# Substitutions in a minibinder against a YbaK domain protein

The target was a YbaK/aminoacyl-tRNA synthetase-associated domain-containing protein from Mucoromycota, possibly represented here by a single domain. The site was a mostly helical surface bordered by loops, and the binder was 75 residues long.

Target sequence: MQILSGKTFMKRDLGKRQNQKIFQDMRRELYSMLVYQACQTSTLADMCRYYEVEPDYYEWSLNRRAYKLQTSVASLCKSVVFENTRCEHNDFTDAGNSKYYCVITQYITSINTSKMIDKVRELTDNSISKKKYNFRLTSAENSFALTGYDNNGVCPMGMNQKIPIILSKAITELKPAIMFLGAGDVNWKIAVPIEDFIRETNCLIMDLS

Starting binder: SEVFEEIMKSLKEIREKFESAKSKEEAKETLAEYAEVVREANRLIKEGKFSADEVEEIIELARALKELAHKLVSS

Backbone model:
């Protein structure tokens, strides 16, 4: 161990960019700890598998990502937070009339917001006018406040707030019945058994394609 | 810094709880408390409240606690 050398002090001037990378790497590790805790304190304990991926993983094609994880492209999923911009309250307890929704979908599909409106309204027996709905991805700031995860790392396990979770119906049809999600950190993926996830979360299943 | 000492104190108290846990259920309760401290630390790091050395110390202790928790709560 070098204690006190002028050479050591000069090496510490490696620049602001290296310090920012260190902070980012360390915060990413904290995110993975939150997902781990949520799983291990739920009925998903010991049912999930964690995979470390390269720092440039999100620059890869979906086929390369699937090969790395030894899975299909269809099983690659993401979680995103939608906001009903016409919701006049901030309550999350009524899934038919919530301000925010965590939506889980496959990377190979897009979310049809018109279908989402129809499916959410069905939960109210269509008692709320379509004019009361406009679904849009919420801001990065709101997503972080609601979930505790940065964008690209949103995970439905361990969110700060218990907002309604919507699972795309296509995911429930996967064979094998395993979905791959972000695990709070861009370098970690989690393989989750779908039926156990549904049972644990009581998530809503909707056709959003 | 003052907020750093508070986070470290909380993590050390959690370590004591893990070390004295008498059952998997007690360890899981402590793991939930651990998660709350980790959430707060992550928020404060994002707000720039810590030096690089302070962040490194927080992460190092938090990682050690995760390893300890894993031994206690895994089947």
């Amino acid at each position: 161990m070098q204690i006190l050398s002028g050479k050591t002090f000069m090496k510490r001037d490696l620049g602001k960019r290296q310090n920012q990378k260190i902070f980012q790497d360390m915060r990413r590790e904290l995110y993975s700890m939150l997902v781990y805790q949520a799983c291990q304190t739920s009925t998903l304990a010991d049912m999930c598998r964690y995979y470390e991926v390269e720092p440039d993983y999100y620059e890869w094609s979906l086929n390369r990502r699937a090969y790395k994880l030894q899975t299909s492209v269809a099983s690659l999923c993401k979680s995103v937070v939608f906001e009903n911009t016409r919701c006049e309250h901030n309550d999350f307890t009524d899934a038919g009339n919530s301000k925010y929704y965590c939506v889980i979908t496959q990377y190979i599909t897009s979310i049809n917001t018109s279908k989402m409106i129809d499916k959410v309204r069905e939960l109210t027996d269509n008692s709320i006018s379509k004019k009361k709905y406009n679904f849009r991805l919420t801001s990065a700031e709101n997503s972080f406040a609601l979930t505790g995860y940065d964008n690209n790392g949103v995970c439905p396990m361990g969110m700060n707030q218990k907002i309604p979770i919507i699972l795309s119906k296509a995911i429930t049809e996967l064979k094998p019945a395993i979905m791959f999600l972000g695990a709070g950190d861009v370098n970690w993926k989690i393989a989750v058994p779908i039926e156990d996830f549904i049972r644990e979360t009581n998530c809503l299943i909707m056709d959003l394609s | 810094s003052e907020v750093f000492e508070e986070i470290m104190k909380s993590l050390k108290e959690i370590r004591e709880k893990f070390e004295s846990a008498k059952s998997k259920e007690e360890a899981k309760e402590t793991l939930a408390e651990y998660a709350e401290v980790v959430r707060e630390a992550n928020r404060l790091i994002k707000e720039g409240k810590f030096s690089a050395d302070e962040v490194e110390e927080i992460i190092e202790l938090a990682r050690a606690l995760k390893e300890l928790a894993h031994k206690l709560v895994s089947s």

All structures and binding outcomes were computed predictions, not measurements. Each variant was built on the best binder so far, the incumbent, and compared with it.

## 1. A32Y

A32, in the binder's second helix, only grazed target Q37. The A32Y variant was predicted to bind better. The tyrosine rested against target T41, and binder N42 gained a hydrogen bond to target Y31. The larger side chain probably covered surface that alanine could not reach. A32Y was carried forward.

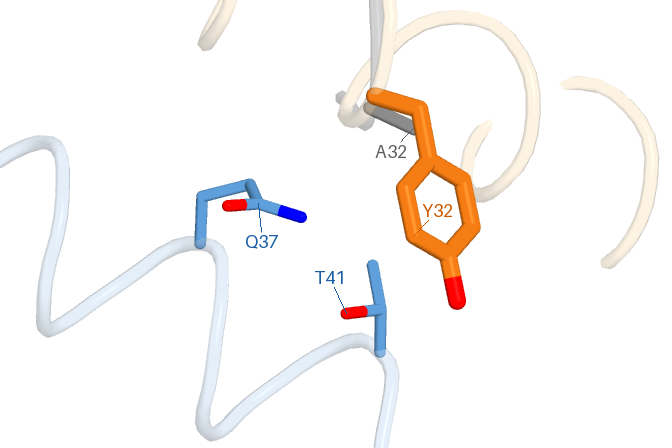
A32Y near target Q37 and T41, with the old side chain gray, the new one orange and target residues blue. Dashes in these pictures mark polar contacts in a single prediction; only those that persist from model to model count as bonds in the text.

## 2. A52I

A52, in the binder's third helix, made marginal contact with target F23 and M26. With A52I built in, the binder was expected to be a tighter partner. Isoleucine packed against target F23, suggesting that the aromatic ring favored a larger hydrophobic neighbor. This variant became the incumbent.

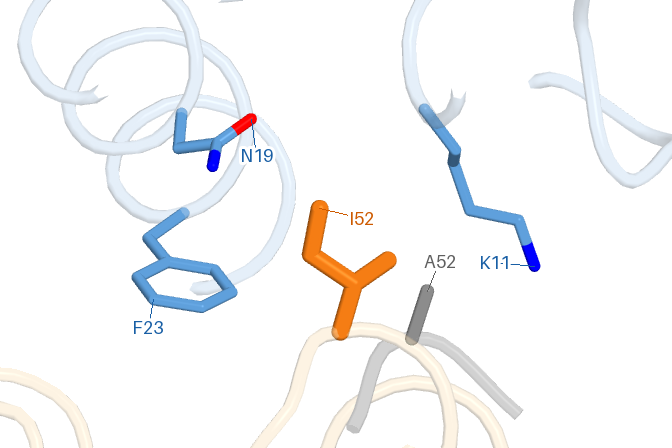
A52I with target K11, N19 and F23.

## 3. R43W

Binder R43, in helix 2, had no consistent target contact. R43W was computed to be on par with the incumbent. Tryptophan lay against target F144, but binder K46 lost its salt bridge to target D150, so the gain and loss may have cancelled. R43 was retained.

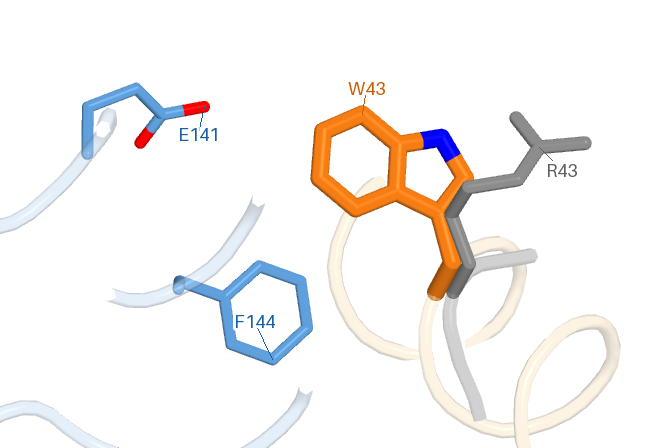
R43W with target E141 and F144.

## 4. F50Y

F50, in the loop between binder helices 2 and 3, brushed target F23. For F50Y, the predicted verdict on binding was neutral. Tyrosine made the same faint contact, and its hydroxyl apparently found no partner on the target. The incumbent stood.

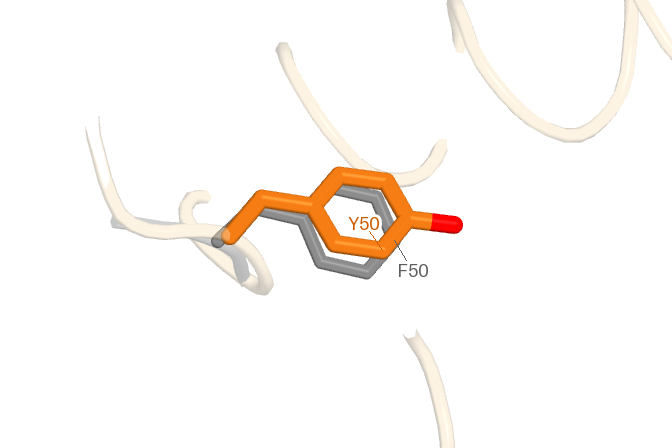
F50Y, with no target residue close enough to be drawn.

## 5. Y34F/R39L

In binder helix 2, Y34 lay against target M33, while R39 contacted target L34 and hydrogen-bonded to target N160 and the backbone of G158. Y34F/R39L sent predicted binding far below the incumbent's. The variant could not be placed reliably on the target and was dropped. Leucine cannot supply arginine's side-chain hydrogen bonds, a plausible cause, but removal of the tyrosine hydroxyl may also have mattered.

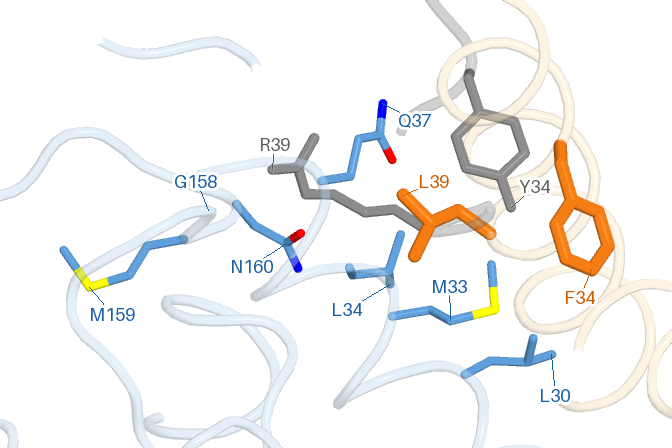
Y34F/R39L with target residues including M33, L34, G158 and N160.

## 6. S51A

Binder loop residue S51 scarcely reached target F23. S51A appeared inconsequential for predicted binding. Alanine stayed equally peripheral, suggesting that the serine hydroxyl added little to the interface. The substitution was not kept.

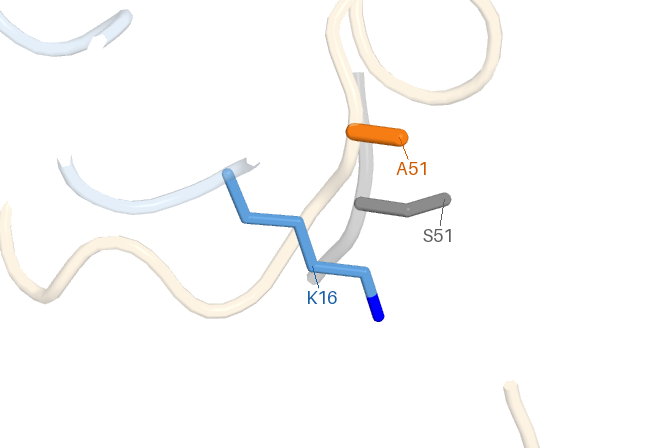
S51A with target K16.

## 7. E67W

E67, in binder helix 3, made glancing contact with target M1. The E67W variant was modelled as binding about as well as the incumbent. Tryptophan found no lasting contact, probably because this position lay outside the main binding face. E67 stayed.

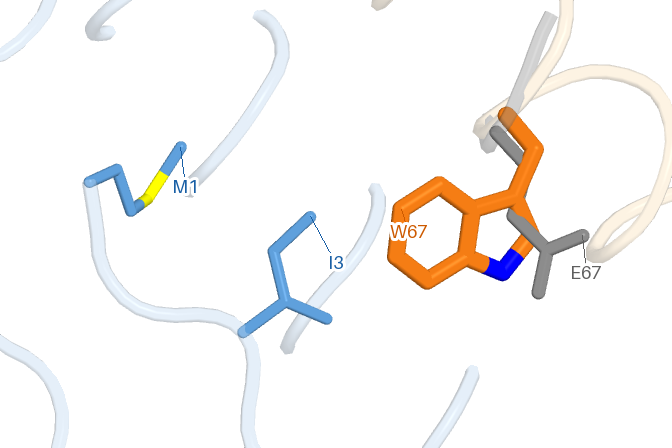
E67W with target M1 and I3.

## 8. A62I

A62, midway along binder helix 3, sat against target M33. Introducing A62I made the binder a far looser predicted partner. No reliable complex emerged, so there were no new contacts to interpret. A branched side chain may have been hard to accommodate where a methyl group had fitted. Alanine was retained.

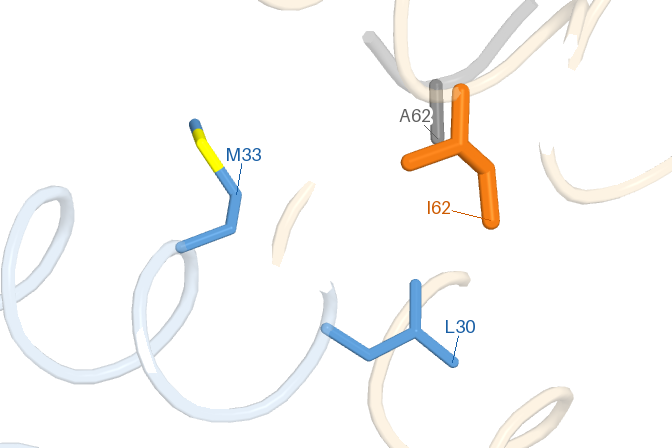
A62I with target L30 and M33.

## 9. R39Y

Binder R39 reached from helix 2 across target L34 to hydrogen-bond with the target loop at G158 and N160. R39Y was computed to bind far more loosely than the incumbent. The binder took a different pose, with tyrosine hydrogen-bonded to target E52. A rigid ring probably could not reproduce the reach and multiple donors of arginine. The variant was discarded.

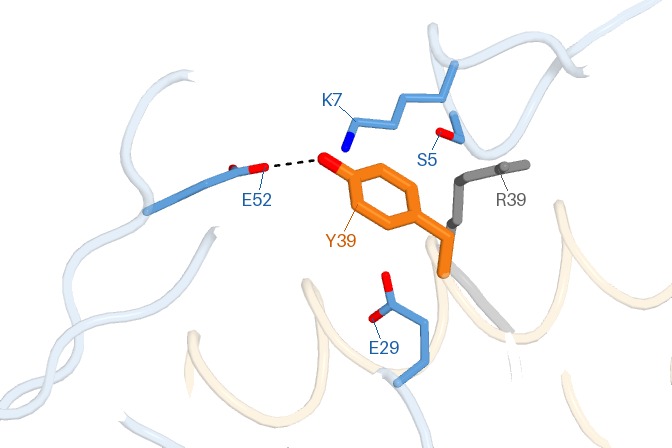
R39Y, with the old binder laid onto the new pose, near target S5, K7, E29 and E52.

## 10. K46W

K46, in binder helix 2, contacted target F144 and the like-charged R27, and formed a salt bridge with target D150. The predicted verdict on K46W was strongly unfavorable. Tryptophan kept only the contact with target R27. Any relief of charge repulsion was apparently outweighed by the lost interactions or the added bulk. K46 remained.

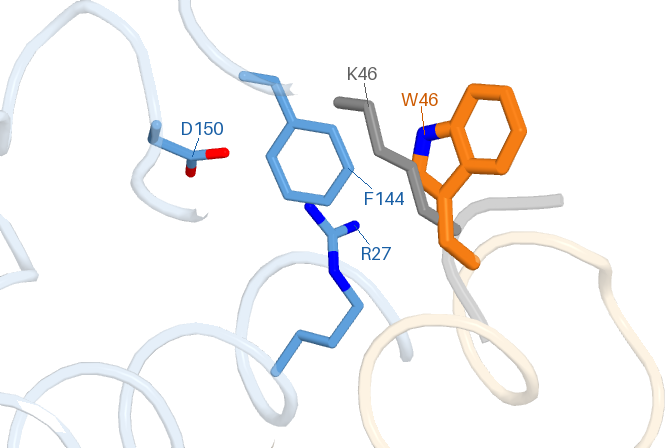
K46W with target R27, F144 and D150.

## 11. V3I/Y34W

V3, in binder helix 1, had no regular target contact, and Y34, in helix 2, rested on target M33. V3I/Y34W raised predicted binding above the incumbent's. I3 stayed out of the interface, while W34 spanned target M33 and Q37. New packing also joined binder L31 to target Y36, binder V38 to target M33, and binder R39 to target N160, although binder Y32 lost a hydrogen bond to the target T41 backbone.

The broader indole ring may have seated helix 2 more snugly, but neither substitution was tested alone, so the gain belonged to the pair. Both were carried forward.

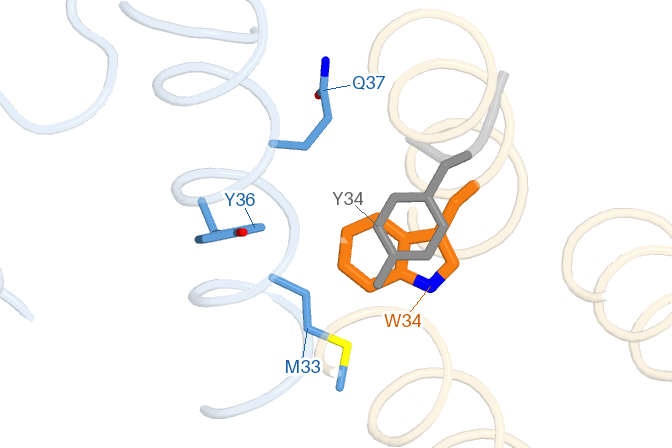
Y34W with target M33, Y36 and Q37.

## 12. E56L/A62Y

In binder helix 3, E56 lay against target M26 and A62 against target M33. E56L/A62Y appeared highly detrimental to predicted binding. The variant had no dependable bound arrangement and was dropped. Crowding by tyrosine would fit the earlier A62I result, though a contribution from E56L could not be excluded.

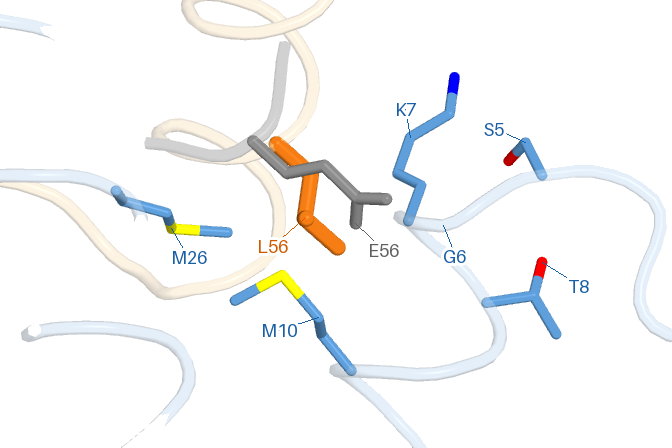
E56L, with the variant laid onto the earlier design's pose, near target residues including K7, M10 and M26.

## 13. D53N/E57D

Neither D53 nor E57, both in binder helix 3, engaged the target consistently. The D53N/E57D variant was predicted to bind worse. The replacements also stayed clear of the target. Binder R63 gained packing against target M33, but binder L31 lost target Y36 and binder V38 lost target M33. Direct contacts did not explain the decline, though the lower helix propensity of aspartate relative to glutamate might have contributed. The incumbent was unchanged.

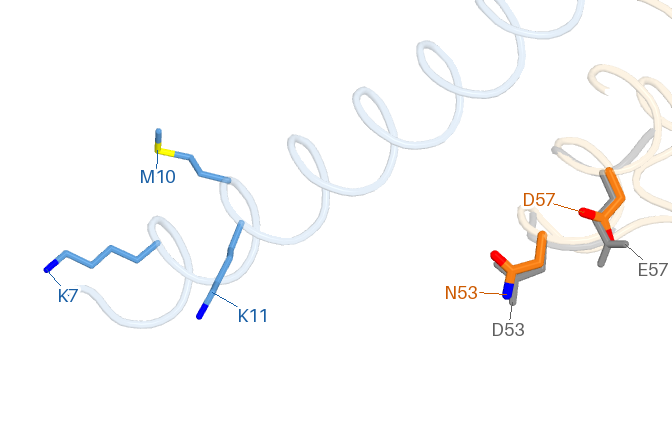
D53N/E57D with target K7, M10 and K11.

## 14. A62I

A62I was tried again, now on the incumbent carrying V3I/Y34W, where binder A62 still met target M33. With isoleucine in place, the binder was expected to be a looser partner, though the penalty was smaller than before.

I62 touched target L30 and M33, binder K66 gained contact with target M33, and binder Y32 recovered its hydrogen bond to the target T41 backbone. However, binder L31 and V38 lost their respective contacts with target Y36 and M33. Extra bulk on helix 3 may have disturbed the fit of helix 2. The substitution was again rejected.

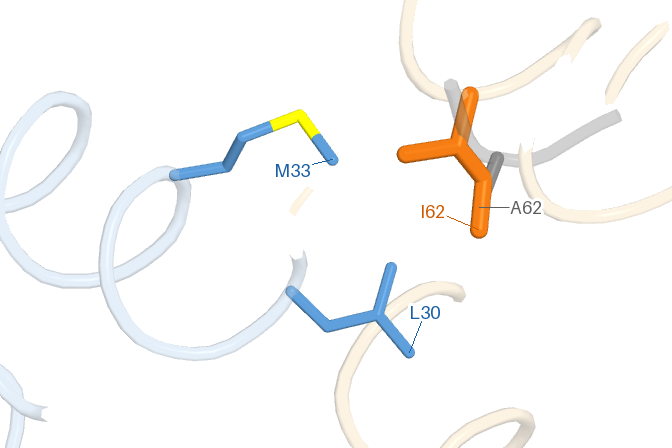
A62I with target L30 and M33.

## 15. A62Q/R63N

Binder A62 abutted target M33, and its helix 3 neighbor R63 formed a salt bridge with target E29. A62Q/R63N was computed to be far looser than the incumbent. The binder docked differently, with Q62 against target L34 and N63 only skimming that residue. Crowding, loss of the salt bridge or both could have displaced it. Neither substitution was kept.

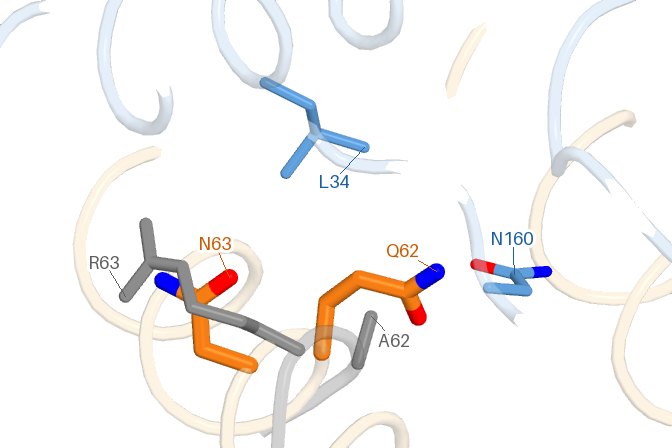
A62Q/R63N, with the old binder laid onto the new pose, near target L34 and N160.

## 16. E56R/E57Y

On binder helix 3, E56 contacted target M26, while E57 had no stable partner on the target. For E56R/E57Y, the modelled binding verdict was unfavorable. R56 still met target M26, and Y57 remained unengaged. Binder N42 gained a hydrogen bond to the target G148 backbone, and binder K66 reached target M33, but the extra packing that binder L31, V38 and R39 had acquired in variant 11 disappeared. Replacing two acidic residues may have shifted the binder's seating, although their effects could not be separated. The incumbent stood.

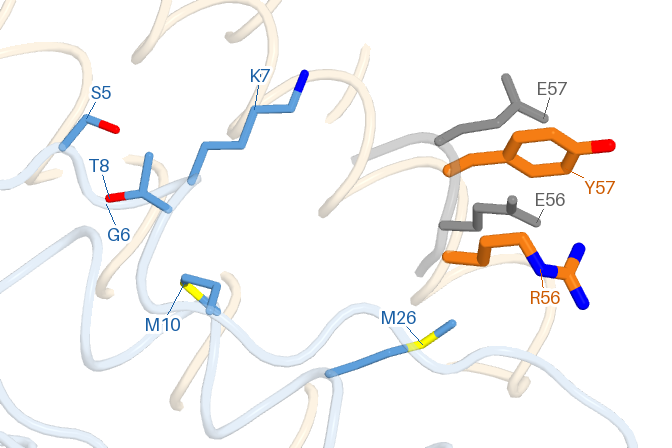
E56R/E57Y with target residues including K7, M10 and M26.

## 17. D53R

Binder D53, early in helix 3, lacked a persistent target contact. D53R left predicted binding level with the incumbent's. Arginine found no partner either, suggesting that charge mattered little at this position. It was not adopted.

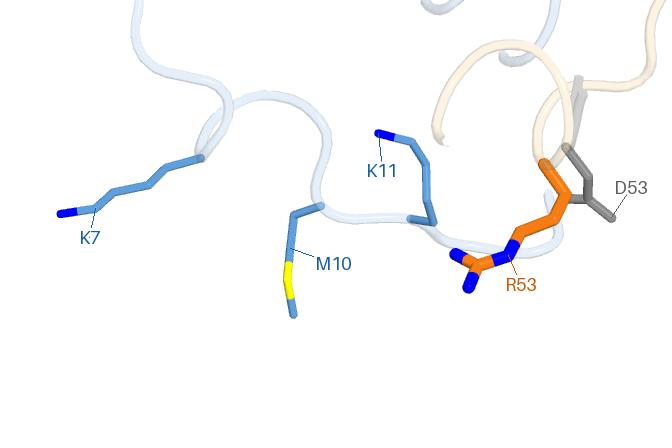
D53R with target K7, M10 and K11.

## Final design

The best design carried V3I/A32Y/Y34W/A52I. It formed a confidently modelled interface and was predicted to bind far better than the starting binder.

Final binder: SEIFEEIMKSLKEIREKFESAKSKEEAKETLYEWAEVVREANRLIKEGKFSIDEVEEIIELARALKELAHKLVSS

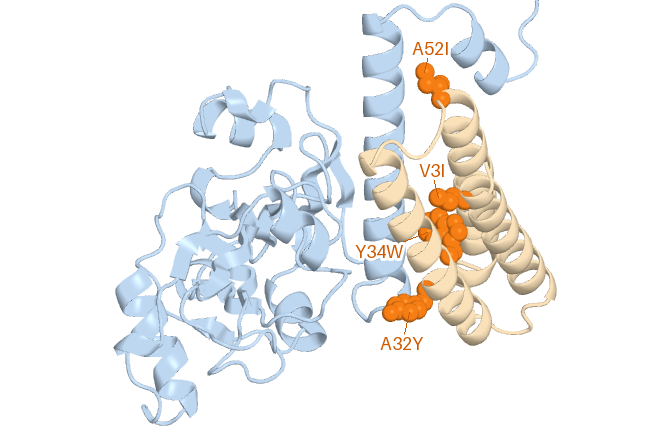
The final complex, with the target pale blue, the binder pale orange and side chains that differ from the start as orange spheres.

## What the target favored

The predictions favored a largely hydrophobic face across binder helices 2 and 3. Binder V38, V55 and I59 covered the strip formed by target F23, M26, L30, M33 and L34, while binder L31, K66 and H70 met target Y36. Gains came with larger side chains bordering this core: isoleucine at binder position 52, tyrosine at 32 (though its direct contact did not persist in the final model), and tryptophan at 34 together with V3I.

The predictions also favored keeping arginine at binder position 39 for hydrogen bonds to the target loop, lysine at 46 beside target F144, and a small alanine at 62 against target M33. The salt bridge from binder R63 to target E29 looked worth preserving, although R63 was never changed alone.

The changes to avoid were added bulk at binder position 62, the aromatic replacements tried at 39 and 46, and the paired substitutions D53N/E57D and E56R/E57Y. Single substitutions at peripheral binder positions 43, 50, 51, 53 and 67 brought no predicted gain.